# An antibody Fv against a PqqD family protein

A tyrosine sits on a strand in the middle of this site, with aliphatic side chains on one flank and a helix bearing a glutamate on the other. It belongs to our target, a PqqD family protein from Alphaproteobacteria.

Target sequence: MVTIDTVLVRTDHCLVSEIDNELVMMDVQSGHYFTLDAIGNNIWNRLEQPVRVGDLCVILEQAYAAPLDVITADVLRLLDSMAGEGLVKVAA

Starting Fv: VH: QVQLVQSGAEVKKPGASVKVSCKASGYSFTLMQLHWVRQAPGQRLEWMGWIFSPDDTTKYSQKFQGRVTITRDTSASTAYMELSSLRSEDTAVYYCAGDPLRGFRSIDMAYWGQGTLVTVSS VL: DIQMTQSPSTLSASVGDRVTITCRASQSISKYLAWYQQKPGKAPKLLIYDASNLLSGVPSRFSGSGSGTEFTLTISSLQPDDFATYYCQQSHSAPRTFGQGTKVEIK

Backbone model:
Amino acid sequence: MVTIDTVLVRTDHCLVSEIDNELVMMDVQSGHYFTLDAIGNNIWNRLEQPVRVGDLCVILEQAYAAPLDVITADVLRLLDSMAGEGLVKVAA
Amino acid sequence: QVQLVQSGAEVKKPGASVKVSCKASGYSFTLMQLHWVRQAPGQRLEWMGWIFSPDDTTKYSQKFQGRVTITRDTSASTAYMELSSLRSEDTAVYYCAGDPLRGFRSIDMAYWGQGTLVTVSS
Amino acid sequence: DIQMTQSPSTLSASVGDRVTITCRASQSISKYLAWYQQKPGKAPKLLIYDASNLLSGVPSRFSGSGSGTEFTLTISSLQPDDFATYYCQQSHSAPRTFGQGTKVEIK
């Protein structure tokens, strides 16, 4: 379970295509397809390097001018889904 | 309503090639991963490969690597599978199958063509 | 390649029976298992994906369970339309592989 103290990084085994600021991605190991909307695309880009989830949420609060608690809930939900599909991993 | 319609049955001699078409309608062709699966008489289903719709990246089963080519023509909403150097054991029904991208993650091969019988005989 | 083994190969049953088909993977495939129904001369029909998720329009008498290496398809009360061959398929890694099939026949 991903928490605000978890440090995450995206995997390197996805093919990614951007369409209208959204992503269509394929895990080359499984062939499973995924989509991320514009906010998810932003998160994916920021996960190129390890980032603490709490710090990511603060950055997104500033970028989207939305309440931090709403941002945090949505980010944790998305990152749990991504972790469940192997798109992100815990970094040291 | 999603439909996948395949080209008709073919009879080939050993050493020839066959190219089977699969025309899609009722869904955005660019949002569907397409697979090719075959079934020899009395045998299990056998996956041959897929094509990744956004950029036409392909993956092939190692068994068919070097003999299979999967392509698509987005303007015609049609995918193709070409199998070369045919042998008698390639006699099978060849299916195209669509895995549509919906929501966060794709489902699996939810839509199937009617199948194309390819008979390889001397 | 991940080997998929189904049991039984053939099953005789009557309308109303509870039917269970099993599928074993040679290595863990997590939840990434699909079940298909196929009738003679027809293409396979997807019933279940991710081990337990019923595809829209599939009757609720079909259910799936399992994870890792052991999976089951259950038909709670067999109907005349359910006499067919059933295949499991793993989507964990390429090449995607199918079981050898289970033929469900009328008793």

Every structure and binding change here comes from a computational model, and none has been observed experimentally. H: and L: mark the binder's heavy and light chains, each numbered sequentially. Unprefixed residues, such as that tyrosine, Y33, are the target's. Each variant is built on the incumbent, the best design so far, and compared with it.

## CDR-H2 and the target's strands

Q: Would H:P54L + H:D55N + H:A110V be a step backward?

A: No, it is a predicted step forward and becomes the incumbent. The proline lay against S17 and V24, while the leucine reaches I19 and V24, plausibly a better hydrophobic match. H:N55 only grazes S17, and H:V110 makes no lasting contact. The credit cannot be divided among them.

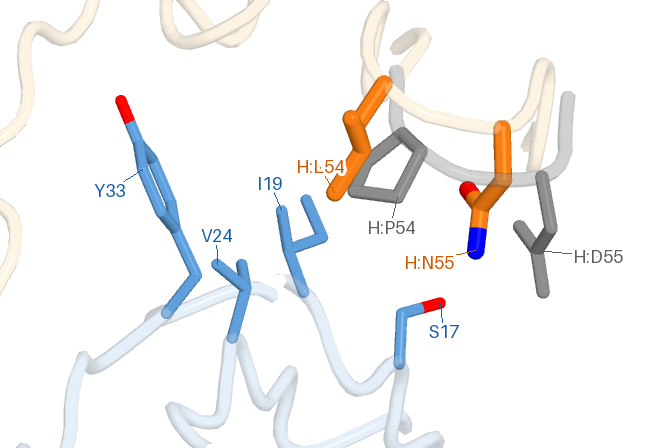
H:P54L and H:D55N near S17, I19, V24 and Y33, with old side chains gray, new ones orange and target residues blue. These views use one predicted model apiece and draw its polar contacts as dashes; the text follows the consensus of the predictions, so the two can differ.

Q: Should H:F52M + L:Y32T be considered a gain-of-binding variant?

A: No, it loses a great deal of predicted binding. Methionine keeps the phenylalanine's contacts with V24, M26 and Y33. The short threonine, however, gives up the tyrosine's hydrogen bonds to E85 and the G84 backbone, and the L:K31 salt bridge to E85 goes too. A loosened hold on the helix may explain the loss.

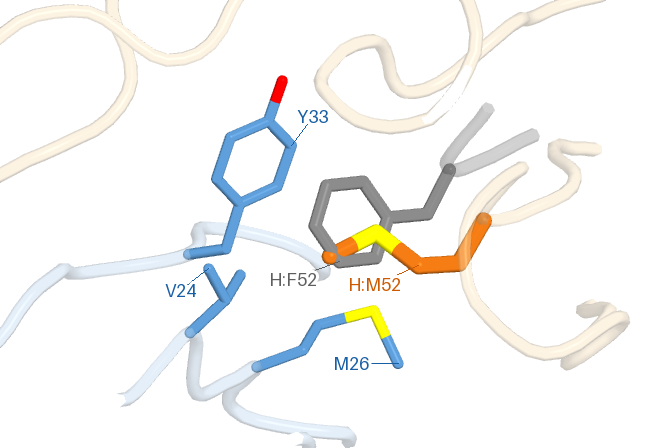
H:F52M beside V24, M26 and Y33.

Q: Is H:F52W + H:T57S + L:R96Y predicted to be the better binder?

A: No, it is predicted to be far worse. Tryptophan adds L15 and M25 to its neighbours, while serine retreats from L15 and M26. L:Y96 keeps the hydrogen bond to the S30 backbone but lacks arginine's charge. Touching more residues need not mean fitting better.

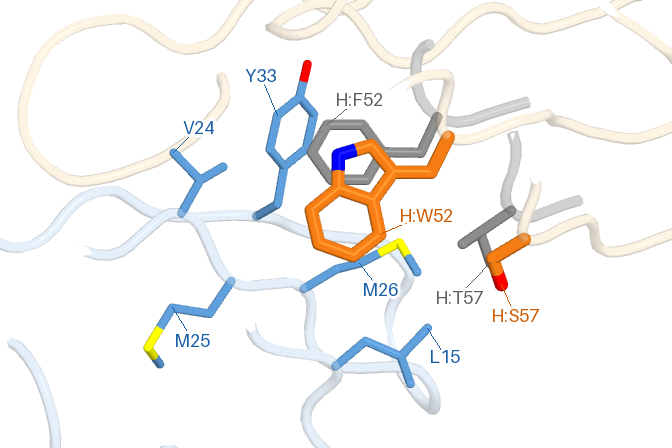
H:F52W and H:T57S with L15, V24, M25, M26 and Y33.

## The strand carrying Y33 and its neighbours

Q: Can H:F52L + H:L101F + H:S106I be regarded as beneficial?

A: No, it is computed to be highly detrimental. The variant cannot be placed reliably on the target, so its contacts are unknown. In the incumbent, all three positions touch Y33, and H:S106 hydrogen-bonds to its backbone. Bulkier CDR-H3 side chains might crowd that pairing.

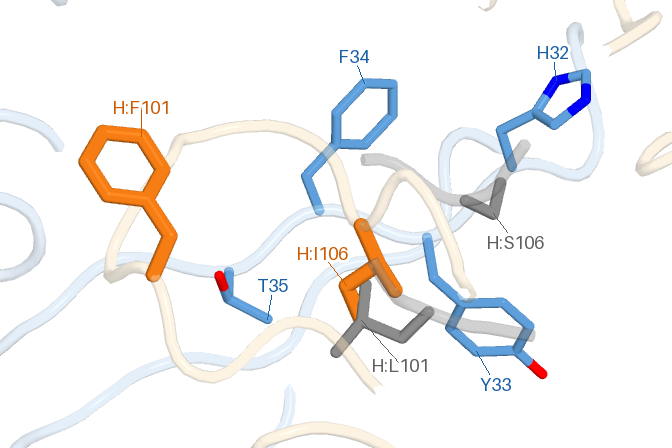
H:S106I and H:L101F with H32, Y33, F34 and T35.

Q: Which way does binding move with H:L31V + L:R96Y?

A: Sharply downward, in the model. Valine loses the backbone hydrogen bond that H:L31 made to Y33, and L:S91 loses a bond to H32. L:Y96 again reaches the S30 backbone. Both variants carrying that tyrosine fare badly, though neither tests it alone.

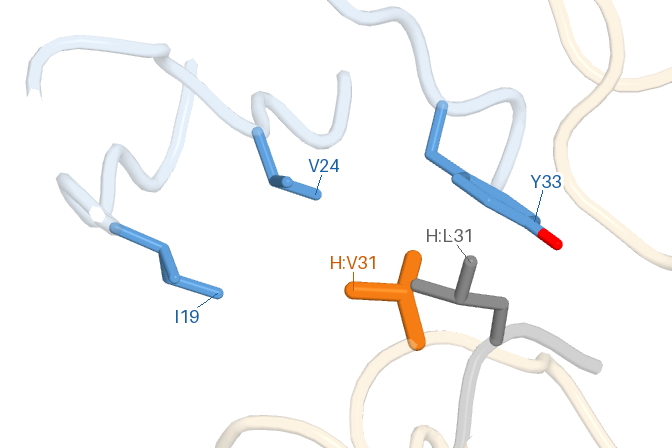
H:L31V near I19, V24 and Y33.

Q: Is this binder improved by H:F52Y + H:L54H?

A: It appears not; predicted binding worsens. Tyrosine trades V24 for L15, and histidine trades V24 for S17. Both bring polar groups to a largely greasy patch, where the cost of shedding water may go unrepaid.

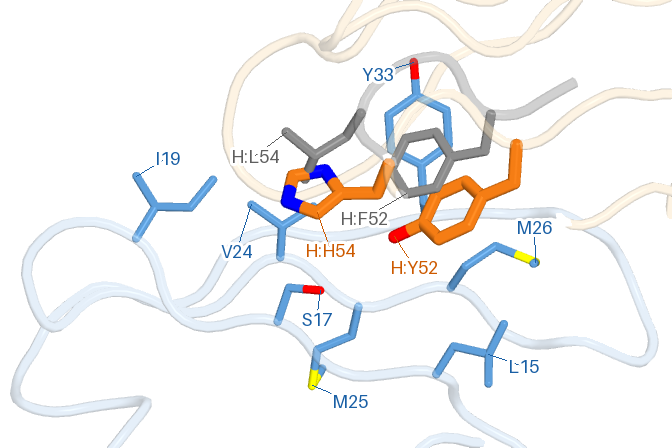
H:F52Y and H:L54H among L15, S17, I19, V24, M26 and Y33.

Q: Would H:F52V + L:S91F + L:A94G set the binder back?

A: No, the prediction is more like standing still. Valine lets go of V24 but keeps M26 and Y33. L:F91 replaces a side-chain hydrogen bond to H32 with packing, and L:G94 preserves the backbone bond to Q29. A ring at H:52 therefore seems dispensable, at least in this company.

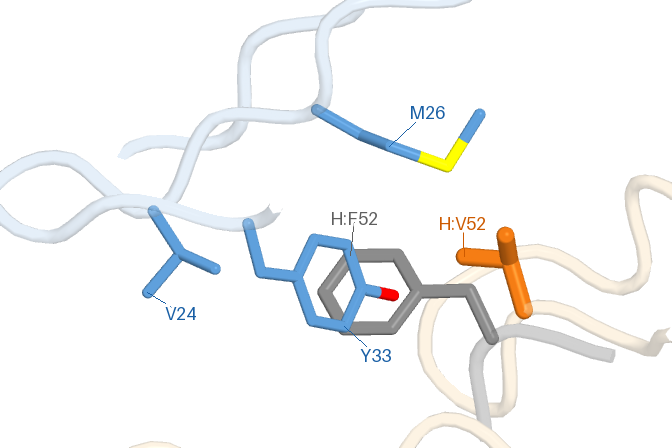
H:F52V beside V24, M26 and Y33.

Q: Does H:D99N + H:L101V + H:R105N count as a gain of binding?

A: No, it is a heavy predicted loss. H:R105 lay along H32 and F34 and formed a salt bridge with E85. The short, neutral asparagine does neither, which is the likeliest cause. H:N99 also drops a backbone bond to Y33, while H:V101 keeps Y33 and T35 and adds F34.

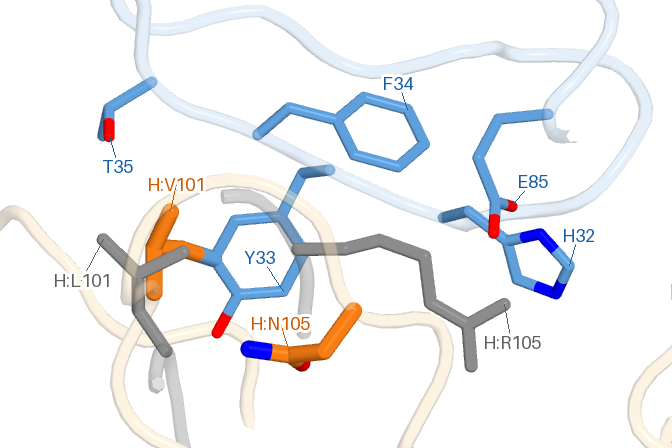
H:L101V and H:R105N with H32, Y33, F34, T35 and E85.

Q: Is H:Q33L + H:F52M + L:H92Y expected to bind better?

A: No, it is expected to bind worse. H:L33 exchanges glutamine's hydrogen bond to the G31 backbone for packing on M26 and G31 and a backbone bond to Y33. Methionine slips off V24, and L:92 remains marginal to Q29 and S30. The contacts identify no clear culprit.

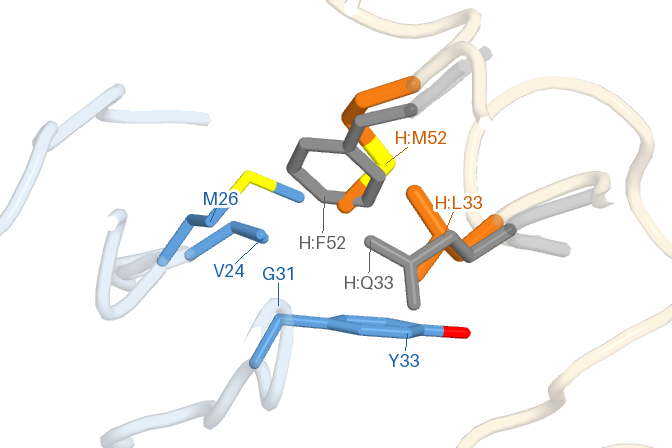
H:Q33L and H:F52M near V24, M26, G31 and Y33.

Q: Can H:W50N + H:P100S + H:R105K be called beneficial?

A: No, it is modelled as inconsequential. Lysine reproduces arginine's packing and its salt bridge to E85, suggesting that length and positive charge are what count here. H:N50 abandons the tryptophan's contacts with M26 and G31, and H:S100 loses a glancing touch on Y33, at no evident net cost.

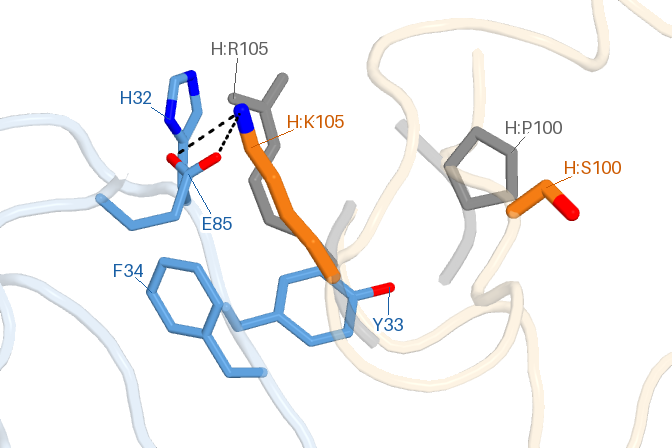
H:R105K and H:P100S with H32, Y33, F34 and E85.

Q: In which direction does H:L31P + L:R96Q shift binding?

A: Steeply downward, by prediction. Proline retains the backbone bond to Y33, but glutamine loses arginine's bond to the S30 backbone. Since tyrosine kept that bond and its variants also fell, arginine may offer something more, perhaps its charge. The proline could also contribute to the loss.

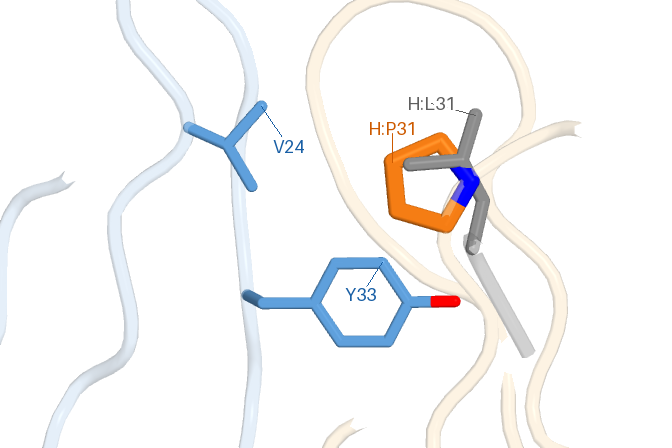
H:L31P near V24 and Y33.

Q: Does H:Q33L + H:P100V improve the binder?

A: It appears so in the model, and this becomes the incumbent. H:L33 again gives up the G31 bond and gains a backbone bond to Y33, still resting against that residue. H:V100, like the proline, hardly meets Y33, but nearby H:D99, H:L101 and H:F104 add packing on Y33, F34 and E85 respectively. CDR-H3 may be settling more snugly. H:Q33L also appeared in a losing variant, so its effect may depend on its partners.

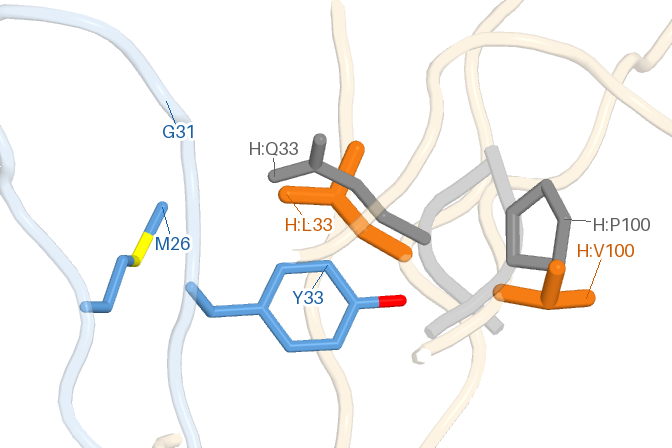
H:Q33L and H:P100V with M26, G31 and Y33.

## The rim of the interface

Q: Would H:S28T + H:T30L + H:R102H be a step backward?

A: No, predicted binding stays about level. None of these positions holds a stable contact with the target before or after, which fits their apparent tolerance.

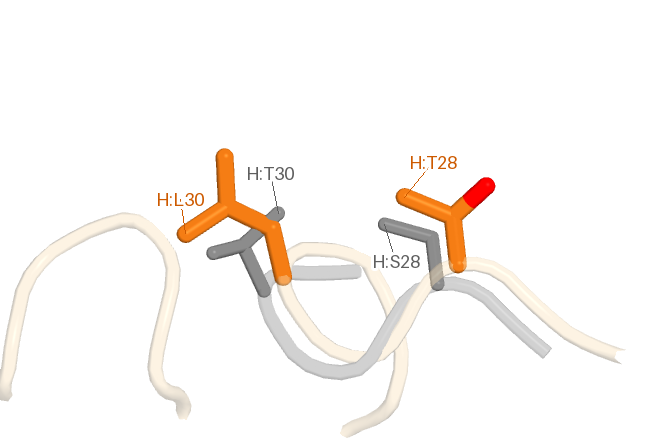
H:S28T and H:T30L, with no target residue near enough to draw.

Q: Should H:S28T + H:S53P + L:P95L be considered a gain-of-binding variant?

A: Yes, it gains predicted binding and becomes the incumbent. These positions also stay clear of the target, yet H:L31 and H:F52 now meet V24, and H:T57 meets M26. Adding one proline and removing another may reshape the loops, although the contacts cannot establish that.

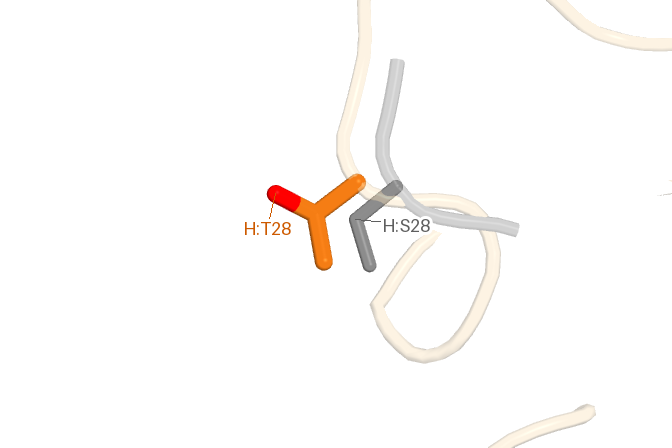
H:S28T, with no target residue within drawing distance.

## CDR-H3 and the helical side

Q: Is H:L31T + H:L54P + H:F104D predicted to be the better binder?

A: No, it is predicted to be much worse. H:F104 nestled among F34, L36, S81, M82, E85 and L87, whereas aspartate keeps only the backbone bond with T35. Vacating a hydrophobic pocket and placing a negative charge near E85 probably both hurt. H:T31 and H:P54 also leave V24 for I19.

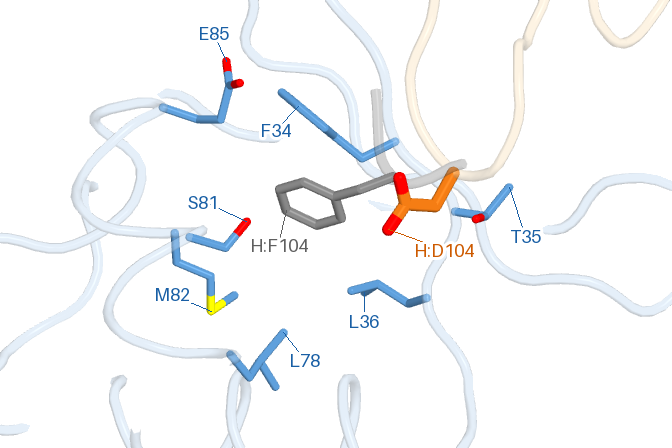
H:F104D with F34, T35, L36, L78, S81, M82 and E85.

## What the target wants

The best design carries H:S28T + H:Q33L + H:S53P + H:P54L + H:D55N + H:P100V + H:A110V + L:P95L. It is predicted to bind far better than the start, with a confidently modelled interface.

Best design: VH: QVQLVQSGAEVKKPGASVKVSCKASGYTFTLMLLHWVRQAPGQRLEWMGWIFPLNDTTKYSQKFQGRVTITRDTSASTAYMELSSLRSEDTAVYYCAGDVLRGFRSIDMVYWGQGTLVTVSS VL: DIQMTQSPSTLSASVGDRVTITCRASQSISKYLAWYQQKPGKAPKLLIYDASNLLSGVPSRFSGSGSGTEFTLTISSLQPDDFATYYCQQSHSALRTFGQGTKVEIK

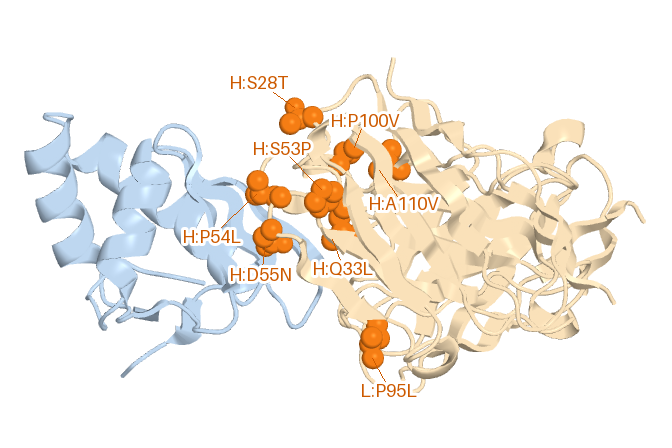
The final complex, with the target pale blue, the binder pale orange and side chains that differ from the start as orange spheres.

Every variant combines changes, so lessons about single positions are inferences. The predictions favor a binder that surrounds Y33 and pairs with its strand, through hydrogen bonds from H:31, H:33, H:99 and H:S106 to Y33 and from H:104 to T35. They favor a large hydrophobic side chain at H:104 and nonpolar ones at H:31, H:52 and H:54 over the V24 patch, with phenylalanine the safest choice at H:52.

Around E85, they favor arginine or lysine at H:105, supported by L:K31 and L:Y32. Beside S30, they favor keeping L:R96. The changes to avoid are an acid at H:104, short side chains at H:105 or L:32, polar rings over V24, and probably added bulk at H:101 and H:106 together.